Reading the interface between a minibinder and a HepT-like protein

The target is a HepT-like domain-containing protein from an unclassified Candidatus Omnitrophota bacterium, and its sequence here may cover just one domain. Every structure and binding outcome below is a prediction, with no affinity measurement behind it.

Target: MNEKKDLDLYVLIKKELTVIEDLTSEMNSYGSASKMERARASILHDFYNACERIFKWIVKDINGDFNPLGQWHRELLFKMTIGIKGQRPRVISDELAADLNEFLQFRHLFRNIYGFELKSDLLKRLEEKFPLIAKRFIKEINSFLKSLEK

Starting binder: QSEEEREEEEERILARVLRRLQKEGFSLDEMYRFLSWVSYLMFAQRGRGPDPEEIAEEALRRVEEERRRRQ

A model of the two together, with the target as the first chain:
């Protein structure tokens, strides 16, 4: 067991949780103002990026370098719901992963669709979910980190 | 295969289909539904599965079928 490696992982993850907290505060500051639609969409995009960086560090530091599940971002997300006996417990619940997949899907649209429509029911629904899902993500990641301390 | 290569392949495949759907007049909700089919099909292939291109093609067929049923 490499105590220094686990401490480095802890520090990196805590820094990303701070990024996610800042995104939540920024979203709250915009409220529902229609002029801020582009800023809110960018926050949703950046939120999944932060979550994914945490997942990649967990896989690299704990699971090793190979990703045996394949080549897709969804496979990384799925891997976080699976405990690995002798290595680590599950990182997040199935319910949180399902909610996070909605943000991953949005990120694919945001990156790939020309002239992305910011006034959409999809964007509105994700904006409404975001504060609770971000809070839950922080809670479940902190619980995971606590499980590694023992 | 590097992690960057895997991510680039996924992005390339999904971007191609999403841009095609957009060009064909599919709504944002319909393109999102395509991605929901991708997620479902990926989950169903635990451990062994079809080629990523085949997953995207099957998801495309399903979203096209849903569109036809609504008309």
């Amino acid at each position: 067991m490499n105590e220094k490696k686990d401490l480095d992982l802890y520090v990196l993850i805590k820094k990303e949780l701070t990024v996610i907290e800042d995104l939540t505060s920024e979203m709250n500051s915009y409220g529902s103002a229609s002029k801020m639609e582009r800023a809110r969409a960018s926050i949703l995009h950046d939120f999944y990026n932060a979550c994914e960086r945490i997942f990649k560090w967990i896989v690299k530091d704990i699971n090793g370098d190979f990703n045996p599940l394949g080549q897709w971002h969804r496979e990384l997300l799925f891997k976080m719901t699976i405990g690995i006996k002798g290595q680590r417990p599950r990182v997040i619940s199935d319910e949180l992963a399902a909610d996070l997949n909605e943000f991953l899907q949005f990120r694919h649209l945001f990156r790939n669709i020309y002239g992305f429509e910011l006034k959409s029911d999809l964007l509105k629904r994700l904006e409404e979910k975001f504060p609770l899902i971000a809070k839950r993500f922080i809670k479940e990641i902190n619980s995971f980190l606590k499980s590694l301390e023992k | 295969q590097s992690e960057e290569e895997r991510e680039e392949e996924e992005e390339r495949i999904l971007a191609r289909v999403l841009r095609r759907l957009q060009k064909e007049g599919f709504s944002l909700d319909e393109m999102y539904r395509f991605l929901s089919w991708v997620s479902y099909l990926m989950f169903a292939q635990r451990g062994r599965g079809p080629d990523p291109e085949e997953i995207a093609e099957e998801a495309l067929r399903r979203v096209e079928e849903e569109r036809r049923r609504r008309q």

The 71-residue binder makes most of its contacts through two helices. The first runs past target Q71, W72 and H73 toward H108, N112 and Y114. The second sets L28, Y32 and L35 around target L109, then continues toward target R74 and F78. Each variant is made from and compared with the working design, the best so far.

1. What happens with E7L, L18M and Y32W? Prediction: The calculation strongly disfavors this variant. In helix 1, L7 cannot keep the glutamate's salt bridge to target K56, and M18 trades target H108 and L109 for N112. In helix 2, W32 adds target F106 but loses a hydrogen bond to the E102 backbone. The lost anchors may outweigh the added surface.

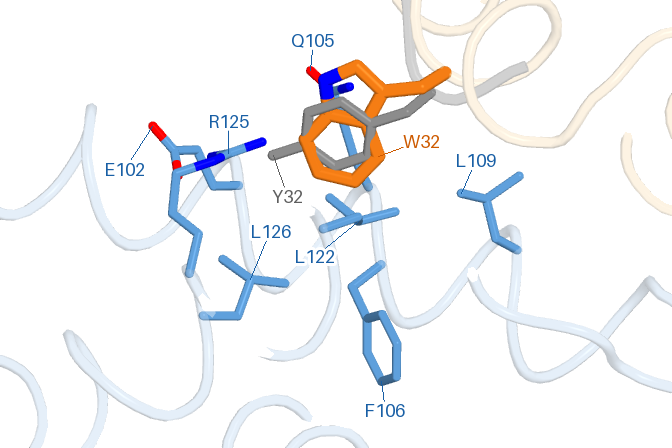
Y32W near target E102, Q105, F106 and L109, with the old side chain gray, the new one orange and target residues blue. In every panel, a dashed line is a polar contact in that particular model; a bond that most other predictions lack is treated as absent in the text.

2. How do E10I and R19Y, both in helix 1, fare? Prediction: They are heavily disfavored, and the binder sits differently. E10 has a salt bridge to target R74 and hydrogen bonds to H108 and the H73 backbone; nonpolar isoleucine only grazes R74. Y19 keeps neither of arginine's contacts, with target N112 and Y114. Losing these polar links plausibly unseats the helix.

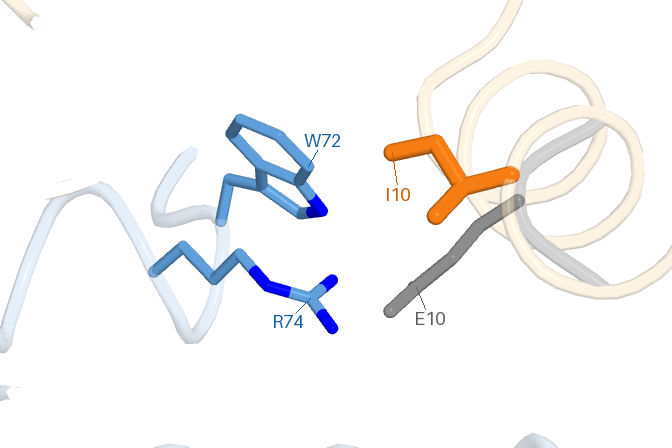
E10I beside target W72 and R74, with the old binder laid onto the new pose.

3. What follows from Y32W, L35F and F43L in helix 2? Prediction: The combination is disfavored. W32 again reaches target F106, and L43 still meets target F78. F35 keeps leucine's neighbors but lacks its backbone hydrogen bond to target R74. Binder S36 and S39 both lose hydrogen bonds to target Q105, perhaps because two larger rings disturb the fit.

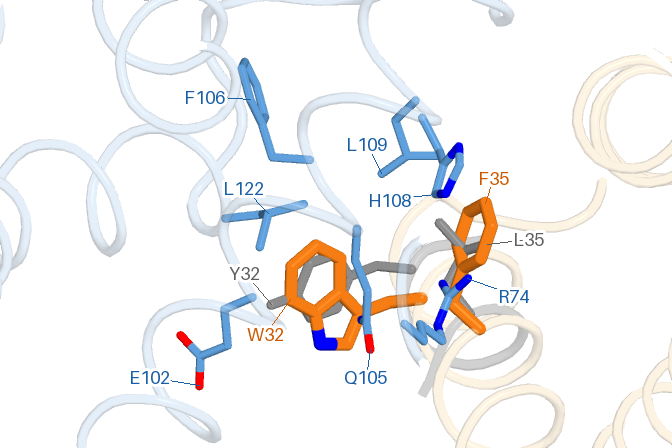
Y32W and L35F near target R74, Q105, F106 and L109.

4. What about D29E, M42L and R46Q? Prediction: The calculation disfavors them, and the pose shifts. In helix 2, the longer E29 gains a salt bridge to target R125, but L42 retains only R74 of methionine's target partners W72, R74 and E75. Loop position 46 makes no lasting contact either way. Binder E10 also loses contacts, so the new bridge may be too little compensation.

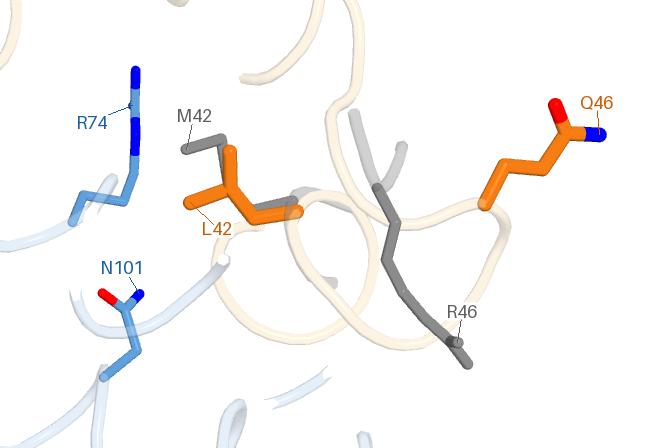
M42L and R46Q near target R74 and N101, with the old binder laid onto the new pose.

5. How does the binder take A15N, M31Y and S39Y? Prediction: This set is strongly disfavored. N15 in helix 1 and Y31 in helix 2 add hydrogen bonds to target N112 and H108, respectively. However, the small S39 bonds to target R74, N101 and Q105, whereas tyrosine merely leans on N101. Binder E11 also loses its links to target H73 and R111. Breaking this network probably costs more than the additions return.

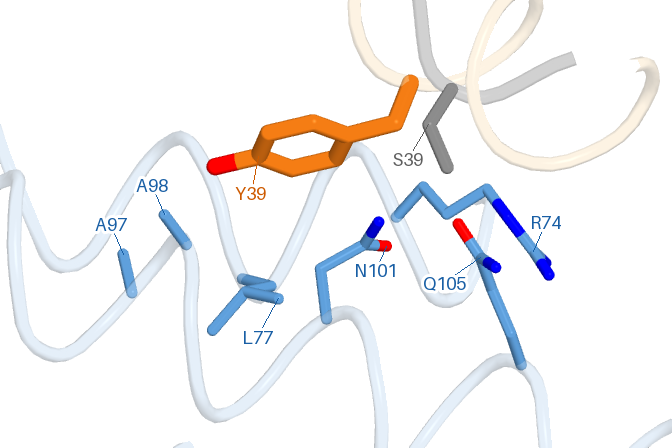
S39Y among target R74, N101 and Q105.

6. What comes of A15I, L28F and V38I? Prediction: They are disfavored by a wide margin, and the binder cannot be placed reliably. All three enlarge side chains already touching the target: A15 at N112, L28 at L109, F116 and L122, and V38 at W72 and R74. Crowding is possible, but there are no dependable new contacts to test that idea.

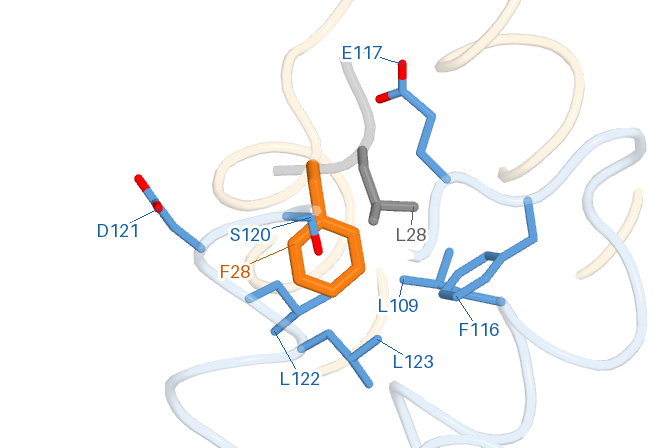
L28F near target L109, F116 and L122, with the variant laid onto the earlier design's pose.

7. Where do E3R, L14T and L28I lead? Prediction: The calculation weighs heavily against them. Near the start of helix 1, R3 meets target Q71 where glutamate only skims K56. The smaller T14 keeps target H108 but loses W72. In helix 2, I28 retains only target F116, suggesting that branching near the backbone fits this hydrophobic patch less well.

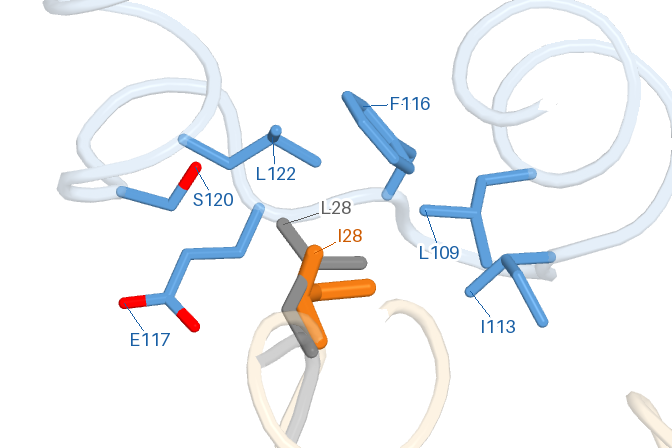
L28I beside target L109, F116 and L122.

8. What is the result of E9R and L28K? Prediction: The pair is strongly disfavored. Position 9 in helix 1 goes from brushing target Q71 to having no stable partner. K28 lies against target F116 and E117, giving up L109 and L122. Replacing a hydrophobic anchor with a charge seems the likelier cause.

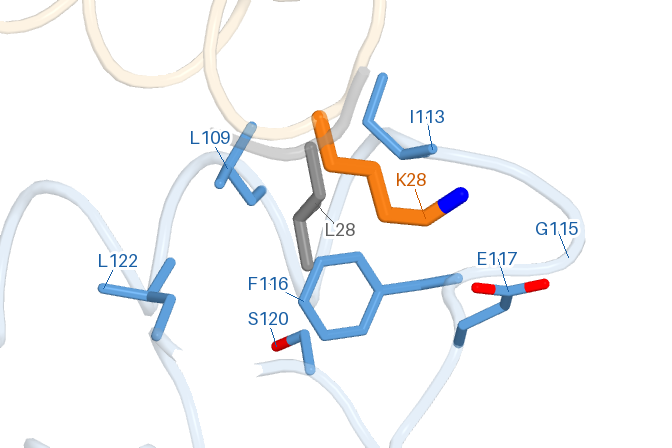
L28K near target L109, F116, E117 and L122.

9. How do E11S, Q22M and S36Y compare? Prediction: They are disfavored, with a shift in pose. In helix 1, S11 exchanges links to target H73 and R111 for a hydrogen bond to the H108 backbone. M22 finds target L118 but forfeits glutamine's bond to the Y114 backbone, and Y36 in helix 2 drops the bond to target Q105. These polar contacts may help hold the binder in register.

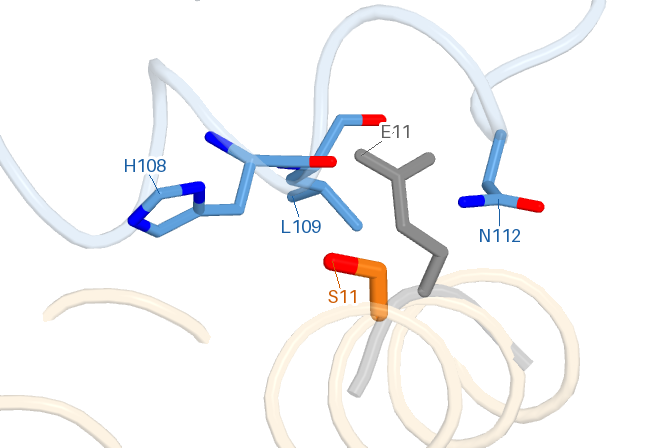
E11S near target H108, L109 and N112, with the old binder laid onto the new pose.

10. What do E9Y, Y32A and L35W do? Prediction: They are sharply disfavored, leaving no trustworthy placement. Position 9 is peripheral, but Y32 and L35 both cover target Q105 and L109. Removing one ring while adding a bulky one a turn away could spoil the center of the interface.

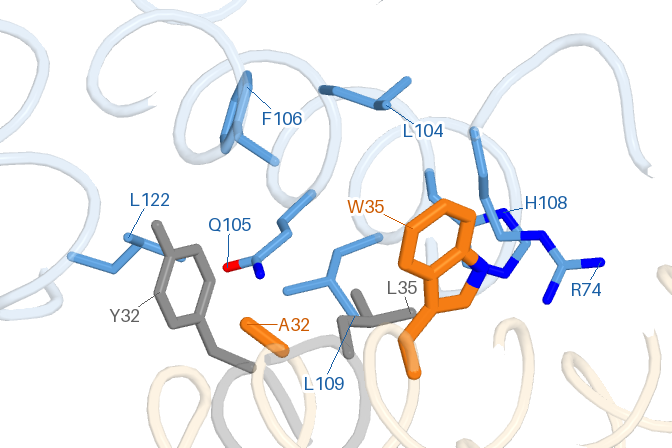
Y32A and L35W near target Q105, H108 and L109.

11. What happens with R6A, Y32W and M42Q? Prediction: The calculation favors this variant, which becomes the working design. A6 in helix 1 still touches target Q71 but gives up a hydrogen bond to the G70 backbone. In helix 2, W32 extends to target F106, while Q42 loses target W72 and hydrogen-bonds to E75. The wider ring and polar amide may both help, though neither is tested alone, and W32 also appears in two disfavored variants.

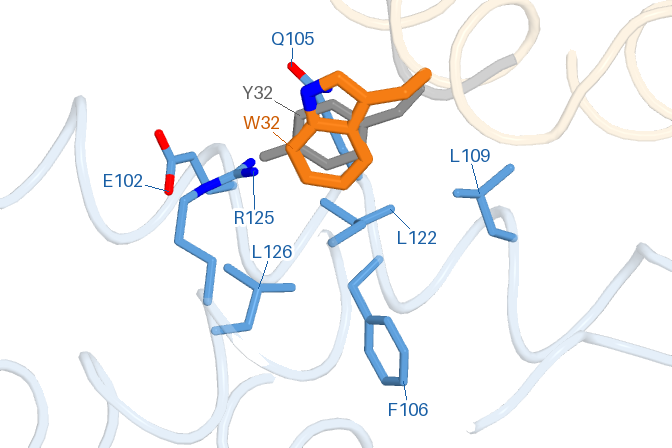
Y32W among target E102, Q105, F106, L109 and L122.

12. How do E11D and F43E fare? Prediction: The pair is favored and carried into the working design, with a shifted pose. E11 in helix 1 now only skims target H108 and R111, and the shorter aspartate restores a hydrogen bond to target H73. In helix 2, E43 trades contact with target F78 for a salt bridge to R74. Both acids seem suited to their new partners, so the credit cannot be divided.

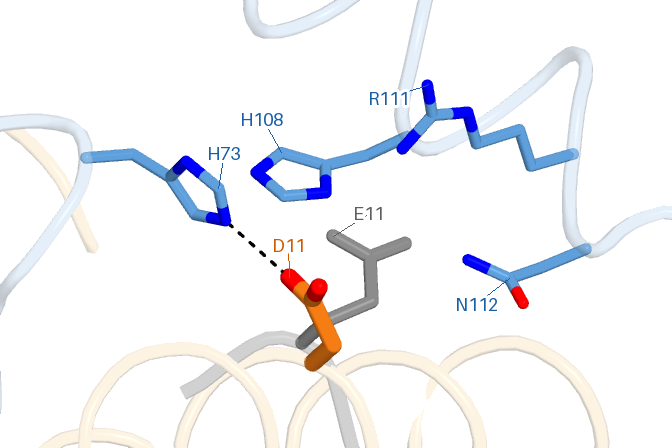
E11D near target H73, H108, R111 and N112.

13. What follows from E3D, A6G and E10K in helix 1? Prediction: The calculation disfavors them. D3 keeps target F66 but loses W72, and G6, like alanine here, makes only glancing contact. K10 replaces hydrogen bonds to the target's W72 and H73 backbone with one to G70. Losing that grip may matter, as may glycine's tendency to loosen helices.

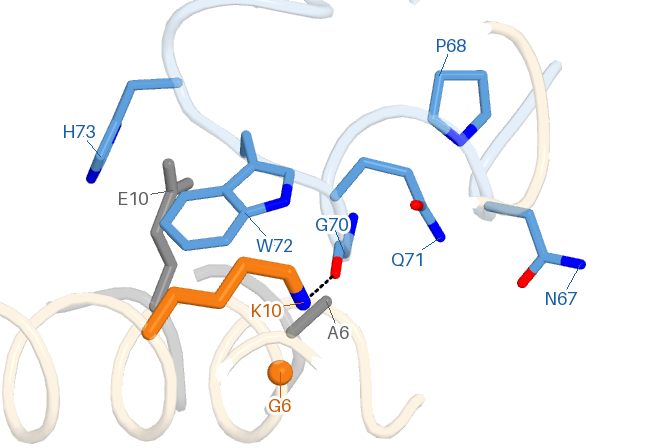
E10K and A6G beside target G70, Q71, W72 and H73.

14. What about E3M and R19Q, also in helix 1? Prediction: The calculation is essentially indifferent, and the working design stays. M3 loses glutamate's contacts with target F66 and W72, while Q19 leaves target Y114 and just brushes N112. These contacts at the ends of the helix appear dispensable.

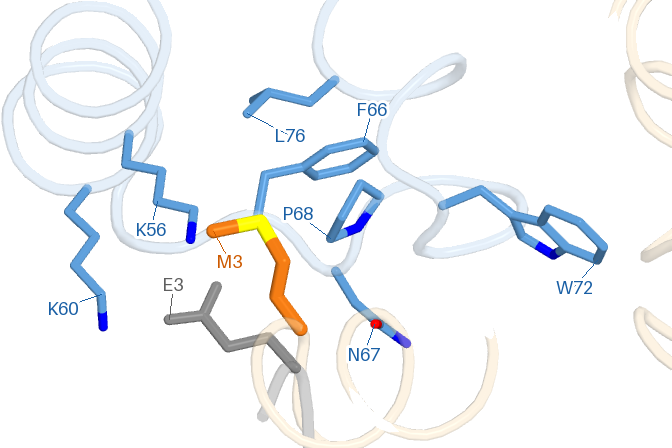
E3M near target K56, F66 and W72.

15. What comes of A15E, L28W and L35I? Prediction: This variant is disfavored. E15 in helix 1 and I35 in helix 2 keep their predecessors' target neighbors. W28 gains target F106 and S120 but loses L122, while binder W32 loses target E102 and Q105. The two tryptophans may be competing for space.

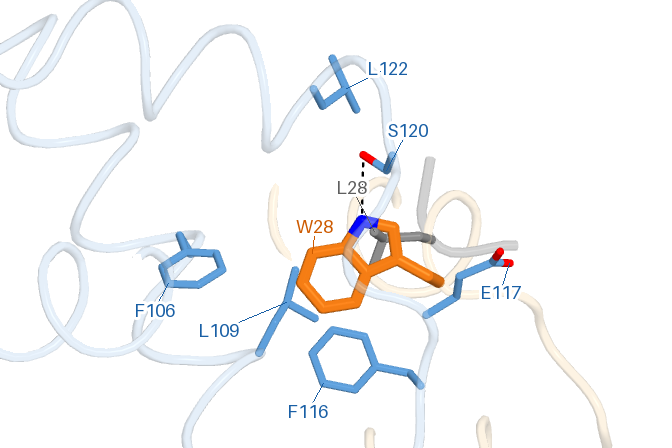
L28W near target F106, L109, F116 and S120.

16. How does the binder take L35F and R46P? Prediction: The two swaps are strongly disfavored. F35 in helix 2 meets the same target residues as leucine. In the working design, the loop residue R46 has a salt bridge to target E75 and rests against F78; proline does neither. That loss and a stiffer loop could explain the drop, although F35 may contribute.

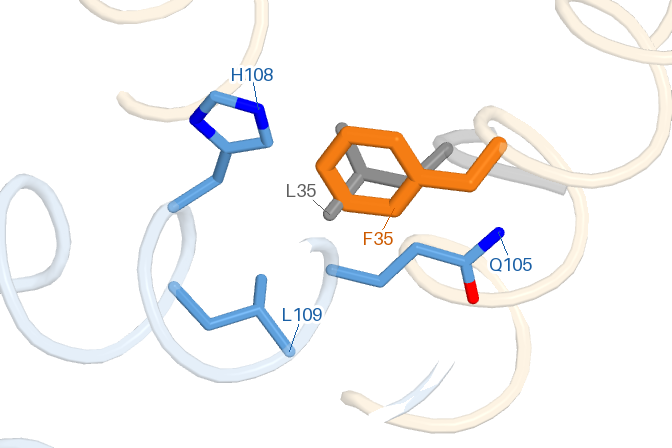
L35F beside target Q105, H108 and L109.

The best design overall is variant 12, carrying R6A, E11D, Y32W, M42Q and F43E. The calculation strongly favors it over the start and models its interface with confidence.

Final binder: QSEEEAEEEEDRILARVLRRLQKEGFSLDEMWRFLSWVSYLQEAQRGRGPDPEEIAEEALRRVEEERRRRQ

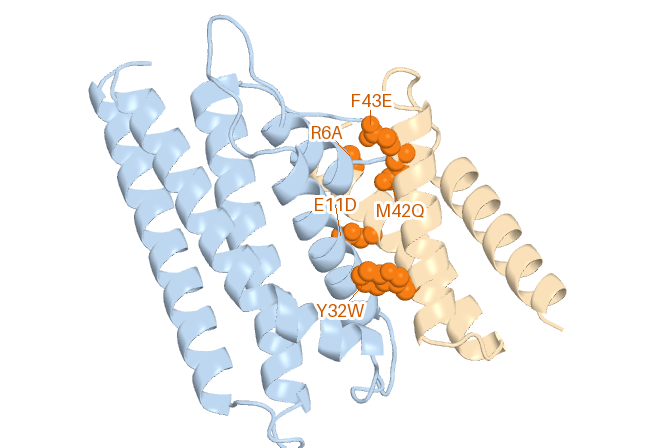
The whole final complex, with the target pale blue, the binder pale orange and side chains that differ from the start as orange spheres.

What does this target want from a binder? Because swaps always come in groups, the preferences are inferences. The predictions favor a hydrophobic center around target F106, L109, F116 and L122, covered by leucines at binder positions 28 and 35 and a large aromatic at 32, with L14 and L18 against target H108.

Around that center, they favor polar side chains. Binder E7 pairs with target K56, E10 and D11 hold the target's W72 and H73 region, and Q22 bonds to the target Y114 backbone. Small serines at 36 and 39 reach target Q105. Binder Q42, E43 and R46 suit the charged patch at target R74 and E75, while positions 3 and 19 look more tolerant.

The predictions argue against replacing either central leucine, stripping the ring from position 32, putting a hydrophobic or positive residue at 10, exchanging the two serines for bulky rings, or placing proline at 46.